Mutational analysis of a minibinder against a Kushneria Ohr family peroxiredoxin

The surface that the binder covers on its target, an Ohr family peroxiredoxin from Kushneria, is formed mainly by a polar helix face, the loop that follows it and the edge of a strand. A second helix adds nonpolar side chains at one side.

Target sequence: MSVMYQTSVAVSGGGRNGHARSDDGILDVDLAMPGSGESATNPEQLFAAGYAACFASAATALAKKQGHELSDIPVTAEVALHSENHDYSLSVKLIAEVALPQSEAETLIHQAHEMCPYSKATRGNLAVELEVRGQ

Starting sequence of the 90-residue minibinder: DEIDKAVEEIVKKYKELKSIEDEYIYSIEVPASLSSSKDLNELERKVYKRLLENGIEDPVIGIFRREGKPSLWISDGEQLKYLKELFKQN

In silico complex, binder last:
Amino acid sequence: MSVMYQTSVAVSGGGRNGHARSDDGILDVDLAMPGSGESATNPEQLFAAGYAACFASAATALAKKQGHELSDIPVTAEVALHSENHDYSLSVKLIAEVALPQSEAETLIHQAHEMCPYSKATRGNLAVELEVRGQ
Amino acid sequence: DEIDKAVEEIVKKYKELKSIEDEYIYSIEVPASLSSSKDLNELERKVYKRLLENGIEDPVIGIFRREGKPSLWISDGEQLKYLKELFKQN
């Protein structure tokens, strides 16, 4: 097993009312509770951004390998934090816009779900719903 | 119990389709009564576990909706092998 890339992100100030900074300083953002009025992000947005970016990258690479010339595969990740009796969990809905006939688009998105590291990390645990908007 | 019944039916259907079709990914409809995100999450986890128990290698399940109807798209290690081959082409 070889490491292709490694980074670290340090969080201070309580996690949801603090700051997050990567070791190279590129990720450098404030954290706050939604609705606080602060210009800040939160764990759910950070998870959504990483998943959407990773998934779009997988889908785009697969499309090119299969001979499709797609300029862009926009992906939106809707991440919800659920609470029930002090038990917290996440759910994810990925919305992909794919310039292919619906059936082909769904096949491509399932394959992206198979290859994407975030999808691999959530498999068998976190619910990931896929919405595919084809031609 | 309703989820457990659906698990058995979905796994059975997947195995039937795989045995008679020459494809890598199979779409299986989910009972409409199990369409909530909570039910689909539990269903996915249990189907995943049951596929492993049935000797299916590297199962992958995608939860899809078409016209409001949920379905599970299922593939296994043969699909993963195919995808890896795509990236090895000269």

In the starting design, the binder's second strand pairs with the target's through a backbone hydrogen bond from binder I63 to target L130. Binder F64 and W73 lie against target E106 and H110, while binder K38, R65 and R66 form salt bridges with target E84, E129 and E106, respectively.

All structures and binding outcomes here are in silico predictions from a model of the interface, not measurements. Each candidate carries mutations in the binder and is compared with the template, the best design up to that point.

Candidate 1, G62N, is a far poorer predicted binder than the starting design. The glycine, in the second strand, only grazes target H110, H113 and L130. With asparagine the binder cannot be placed confidently, so there are no new contacts to inspect. A reasonable inference is that the strand runs too close to the target here to accommodate a side chain of this size.

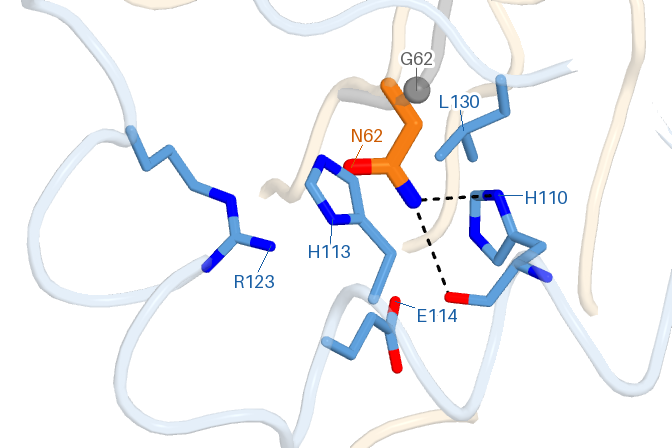
G62N is shown near target H110, H113 and L130, with the old side chain in gray, the new one in orange and target residues in blue. Each close-up shows one of several predicted models, with close polar atoms joined by dashes; the text counts only contacts that most of the models share.

For candidate 2, K38F+W73E+L86F+F87N, predicted affinity is much lower, and no reliable complex emerges. The mutations remove the charge that pairs with target E84, the indole against target E106 and H110, and the ring lying on target A61, L62, K65 and M115. They also replace the leucine beside target Q66. Any of these could contribute.

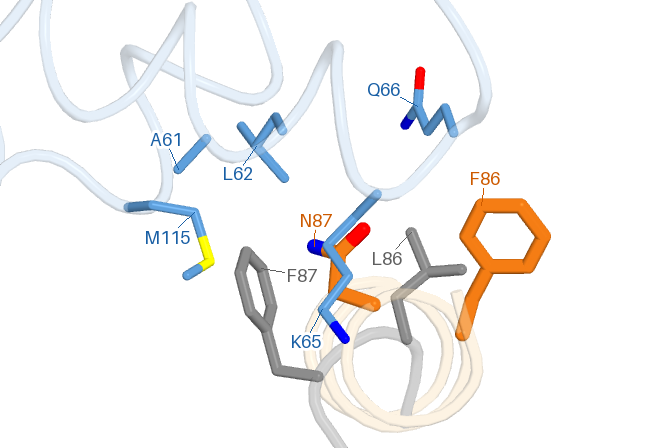
F87N and L86F are overlaid on the template's pose beside target A61, L62, K65, Q66 and M115.

The combination K38R+V60F+G62Y+L83F in candidate 3 is predicted to be very harmful, leaving the binding mode uncertain. Binder position 38 keeps its charge, but three aromatic rings arrive around the target helix bearing H110 and E114. Crowding at binder position 62 would agree with G62N, although the tyrosine is not tested alone.

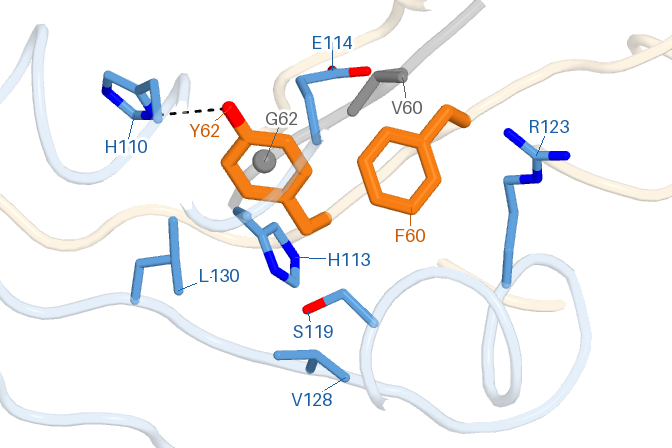
V60F and G62Y appear with target H110, H113, E114, R123 and L130.

Candidate 4 carries V60A+R66M+Q79M+L83Y and has far lower predicted affinity. In the template, binder V60, Q79 and L83 all touch target E114, and binder R66 pairs with target E106. Reshaping that cluster while removing a salt bridge may be too disruptive, but the model offers no dependable structure to confirm this.

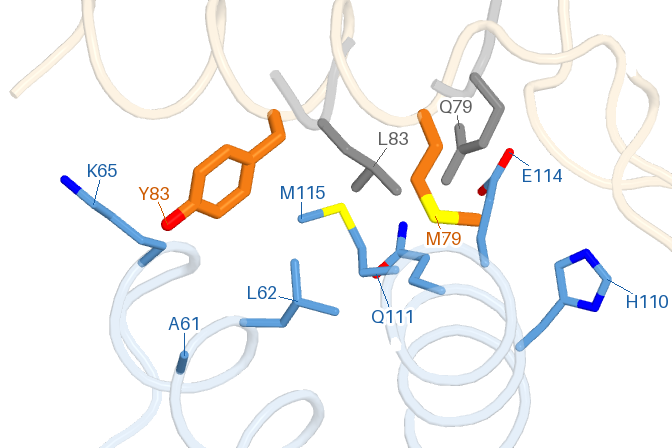
L83Y and Q79M are superimposed on the template's pose near target Q111, E114 and M115.

R66I, the single mutation in candidate 5, is predicted to be harmful. Isoleucine cannot reproduce the salt bridge from this second-strand arginine to target E106, and the binder's placement becomes uncertain. This suggests that a long, positive side chain suits the acidic site better than a branched hydrocarbon does.

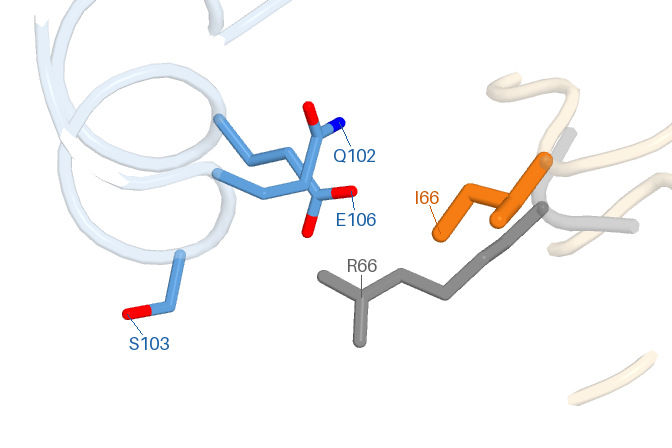
R66I is drawn with target Q102, S103 and E106.

With N41Q+G62K+I63D+L86N, candidate 6 is a much poorer predicted binder and has no convincing docked arrangement. Lysine replaces the glycine, and aspartate replaces an isoleucine resting on target E129, where it might be repelled. These effects cannot be separated from the changes at binder N41 and L86, which originally touch target A127 and Q66.

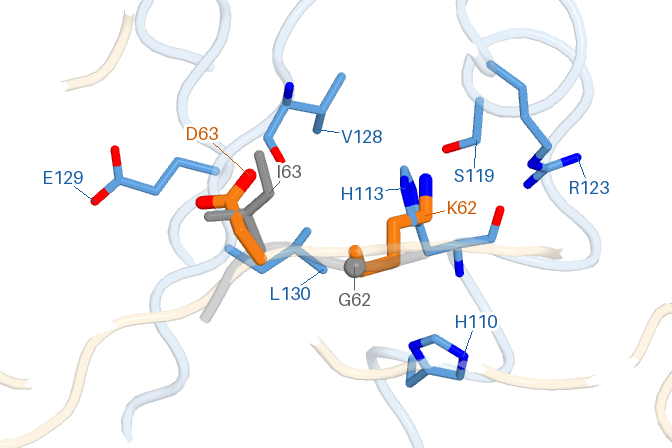
I63D and G62K are laid onto the template's pose with target H110, H113, E129 and L130.

Candidate 7, I25L+I61W+I63V+L83F, shows a large fall in predicted affinity. Binder I25 touches target H110, and binder I61 and I63 take part in backbone hydrogen bonds with target H113 and L130. All four replacements remain hydrophobic, so shape or bulk is a plausible cause, though no trustworthy pose is available to locate the problem.

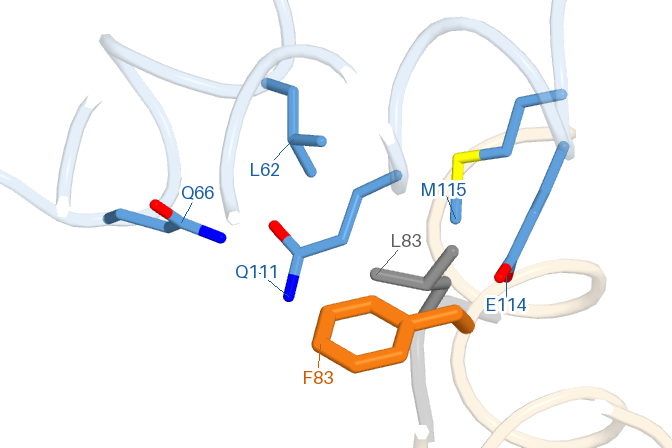
L83F is shown among target L62, Q66, Q111, E114 and M115.

In candidate 8, S37E+R45K+I74D+F87M is predicted to be strongly harmful, and the complex is poorly defined. Of the original residues, only binder F87 makes substantial contact, on the patch around target L62 and M115. Methionine may cover that patch less well, or aspartate may destabilize the binder's third strand.

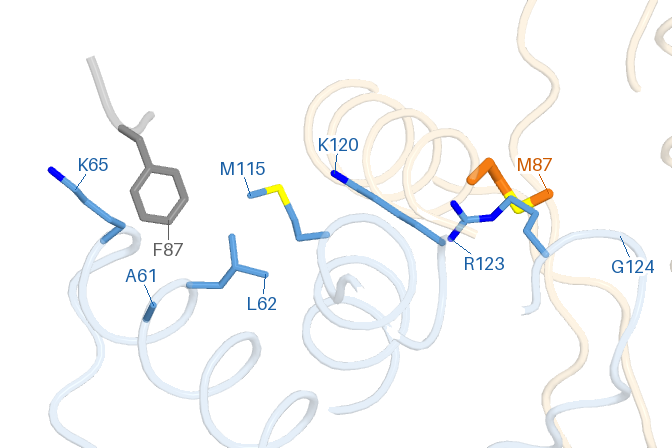
F87M is overlaid on the template's pose near target A61, L62, K65 and M115.

I25K+R65N+R66N+L83Q makes candidate 9 a far poorer predicted binder. The asparagines lack the charges that pair with target E129 and E106, while polar side chains replace hydrocarbons against target H110 and M115. The model cannot settle on a pose, but a cost from losing binder R66 would be consistent with R66I.

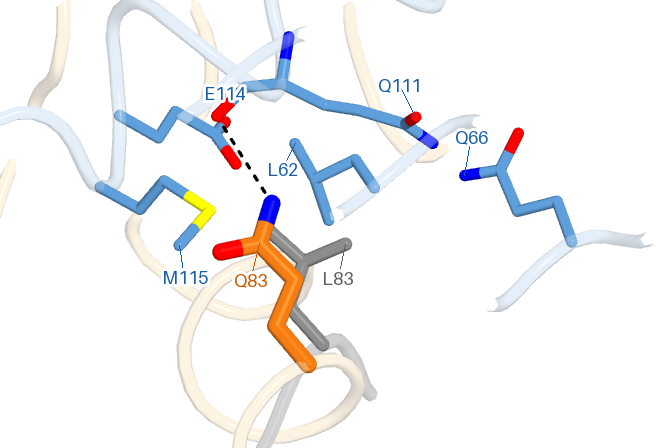
L83Q appears alongside target Q111, E114 and M115.

Candidate 10 introduces P59E+V60G+I63A+W73F, and predicted affinity is much lower. Side chains shrink at three binder positions that cover target E114, R123, E129, E106 and H110. Glycine and alanine also favor strands less than valine and isoleucine do, so both packing and folding may suffer. No reliable structure distinguishes these explanations.

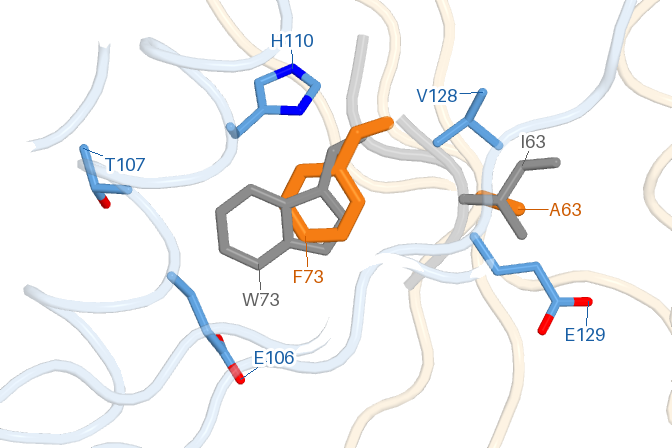
I63A and W73F are drawn with target E106, H110, V128 and E129.

Q79Y, in candidate 11, is predicted to be harmless, with binding about unchanged. The glutamine in the binder's third helix rests on target E114. Tyrosine keeps that contact, reaches target H110 and Q111, and hydrogen bonds to the latter. The added contacts bring no evident gain, and the mutation is not retained.

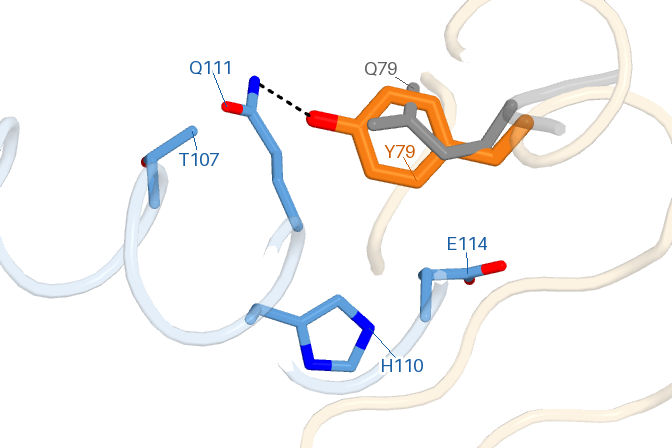
Q79Y is shown with target T107, H110, Q111 and E114.

Candidate 12, E44Y, is a better predicted binder and becomes the template. The glutamate in the binder's second helix scarcely reaches target A127, whereas tyrosine lies along target G124, N125, L126 and A127 and hydrogen bonds to the G124 backbone. A flat ring tipped with a hydroxyl plausibly suits a loop whose main chain is accessible. Elsewhere, binder R45 gains hydrogen bonds to target N125 and binder Y24 gains one to target Q111, while binder L83 loses contact with target Q111 and M115. The benefit may therefore involve more than the ring itself.

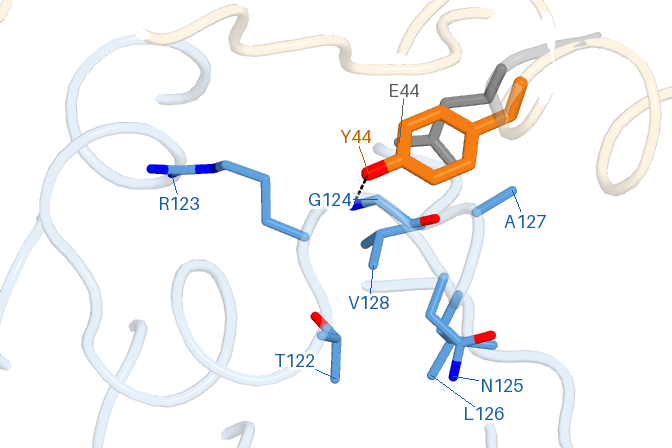
E44Y is shown beside target G124, N125, L126 and A127.

With E23K+V60R+P70M+D76N, candidate 13 has higher predicted affinity and becomes the template, keeping E44Y. The valine at binder position 60 touches target H113, E114 and R123; arginine keeps the latter two contacts and adds a salt bridge to E114. Binder M70 reaches target E129, where proline had no steady contact, and binder positions 23 and 76 have none before or after. The salt bridge and new packing are likely contributors, but neither is isolated. The gain comes despite binder R65 approaching the like charge of target K93 and the loss of hydrogen bonds to target Q111, H113 and V128.

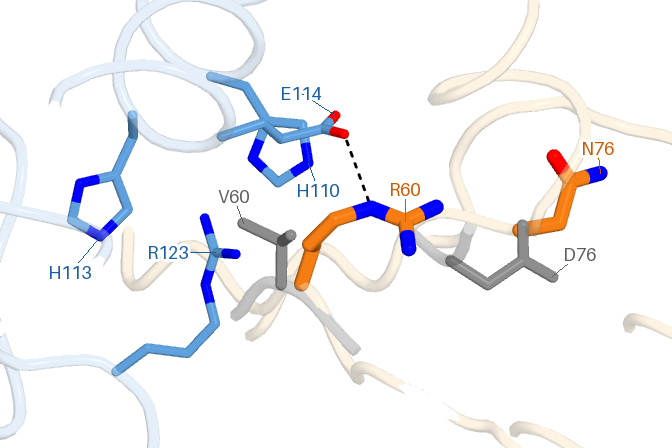
V60R and D76N appear with target H110, H113, E114 and R123.

Candidate 14, R60E+I63V+F64N+R66Q, is a much poorer predicted binder, with no well-defined placement. It reverses the charge facing target E114, neutralizes the partner of target E106 and removes the ring that spans target E106, H110, L130 and V132. Both electrostatics and nonpolar packing probably suffer.

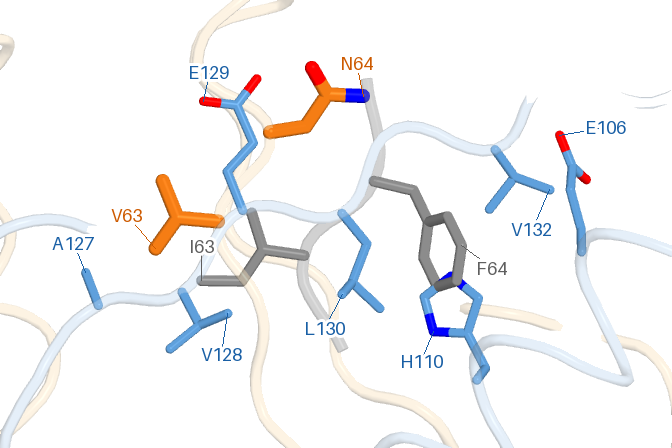
I63V and F64N are drawn among target E106, H110, A127, L130 and V132.

The mutation L83D in candidate 15 is predicted to be harmful. In the template, this third-helix leucine lies against target Q111 and E114. Aspartate instead forms a salt bridge with target K120, and neighboring contacts shift: binder Q79 loses its packing on target Q111 and its hydrogen bond to target E114, and binder L86 leaves target Q66. The salt bridge apparently fails to compensate, even with new contacts from binder Y24 to target E114 and binder Y82 to target L62.

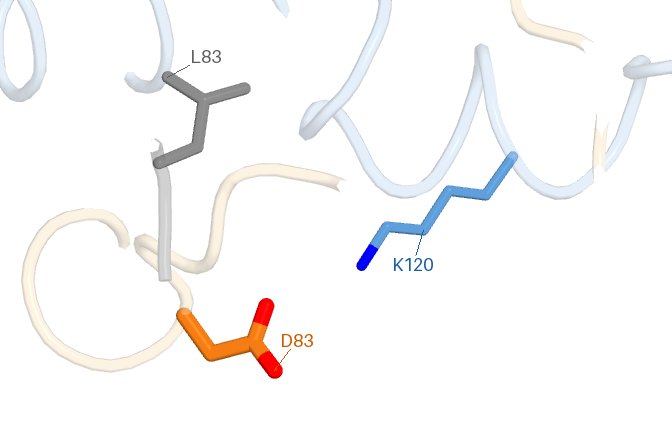
L83D is shown with target K120, with the old binder laid onto the new pose.

For candidate 16, R45A+D58Q+I63D+Q79E, predicted affinity is far lower. The mutations remove the arginine that hydrogen bonds to target N125 and the charge that pairs with target R123. They also put acids in the pairing strand and beside target E114. Lost polar contacts and repulsion are both plausible causes, but the modelled complex is too uncertain to decide.

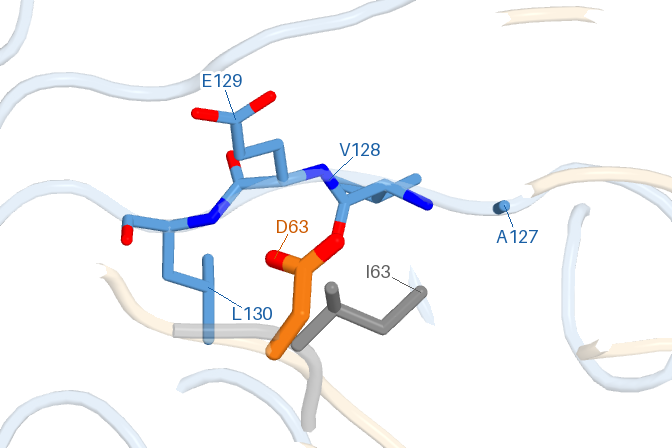
I63D is superimposed on the template's pose beside target A127, V128, E129 and L130.

Y48F, in candidate 17, is predicted to be very harmful. Both tyrosine and phenylalanine, in the binder's second helix, rest on target R123 and G124. The two differ only by a hydroxyl, and the contacts do not explain why its removal costs so much.

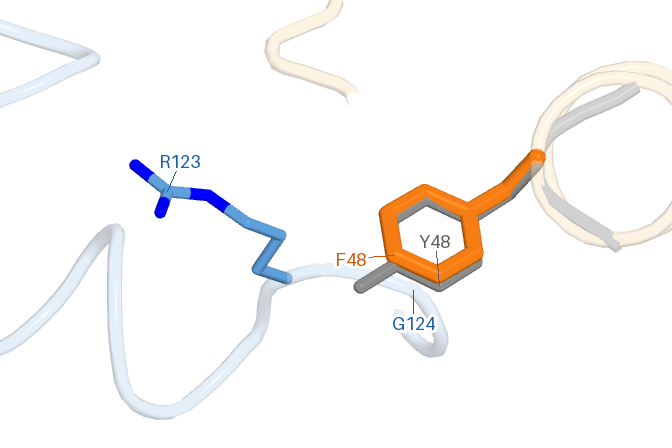
Y48F is drawn with target R123 and G124.

The best design overall is candidate 13, which differs from the start by E23K+E44Y+V60R+P70M+D76N. It is a far better predicted binder than the starting design, and its interface is modelled with confidence.

Final sequence: DEIDKAVEEIVKKYKELKSIEDKYIYSIEVPASLSSSKDLNELYRKVYKRLLENGIEDPRIGIFRREGKMSLWISNGEQLKYLKELFKQN

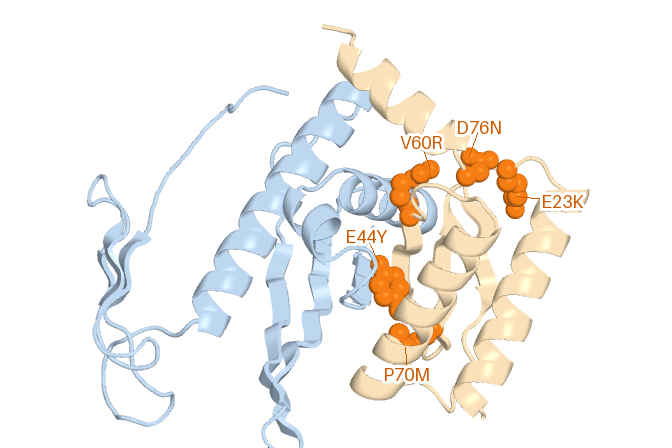
The whole final complex shows the target in pale blue and the binder in pale orange, with side chains that differ from the start as orange spheres.

Against this target, the predictions favor a binder strand that pairs with the backbone of target L130, here through binder I63 and R65, with glycine at binder position 62. The best design keeps aromatic rings at binder positions 64 and 73 against target E106 and H110, and at 87 against target L62 and M115, although these are only varied in combinations. Single mutations give clearer support to tyrosines at binder positions 44 and 48, which cover the target loop from R123 to A127 alongside the hydrogen bonds of binder R45.

Around this core, the predictions favor complementary charge. Arginine at binder position 66, facing target E106, has the most direct support, while binder K38, R60, R65 and D58 pair with target E84, E114, E129 and R123, respectively. Binder position 79 accepts glutamine or tyrosine, and position 83 does better with leucine than with aspartate. The binder changes they discourage are adding bulk at 62, removing the hydroxyl at 48, losing the positive charge at 66, placing an acid at 83 and replacing several established contacts at once.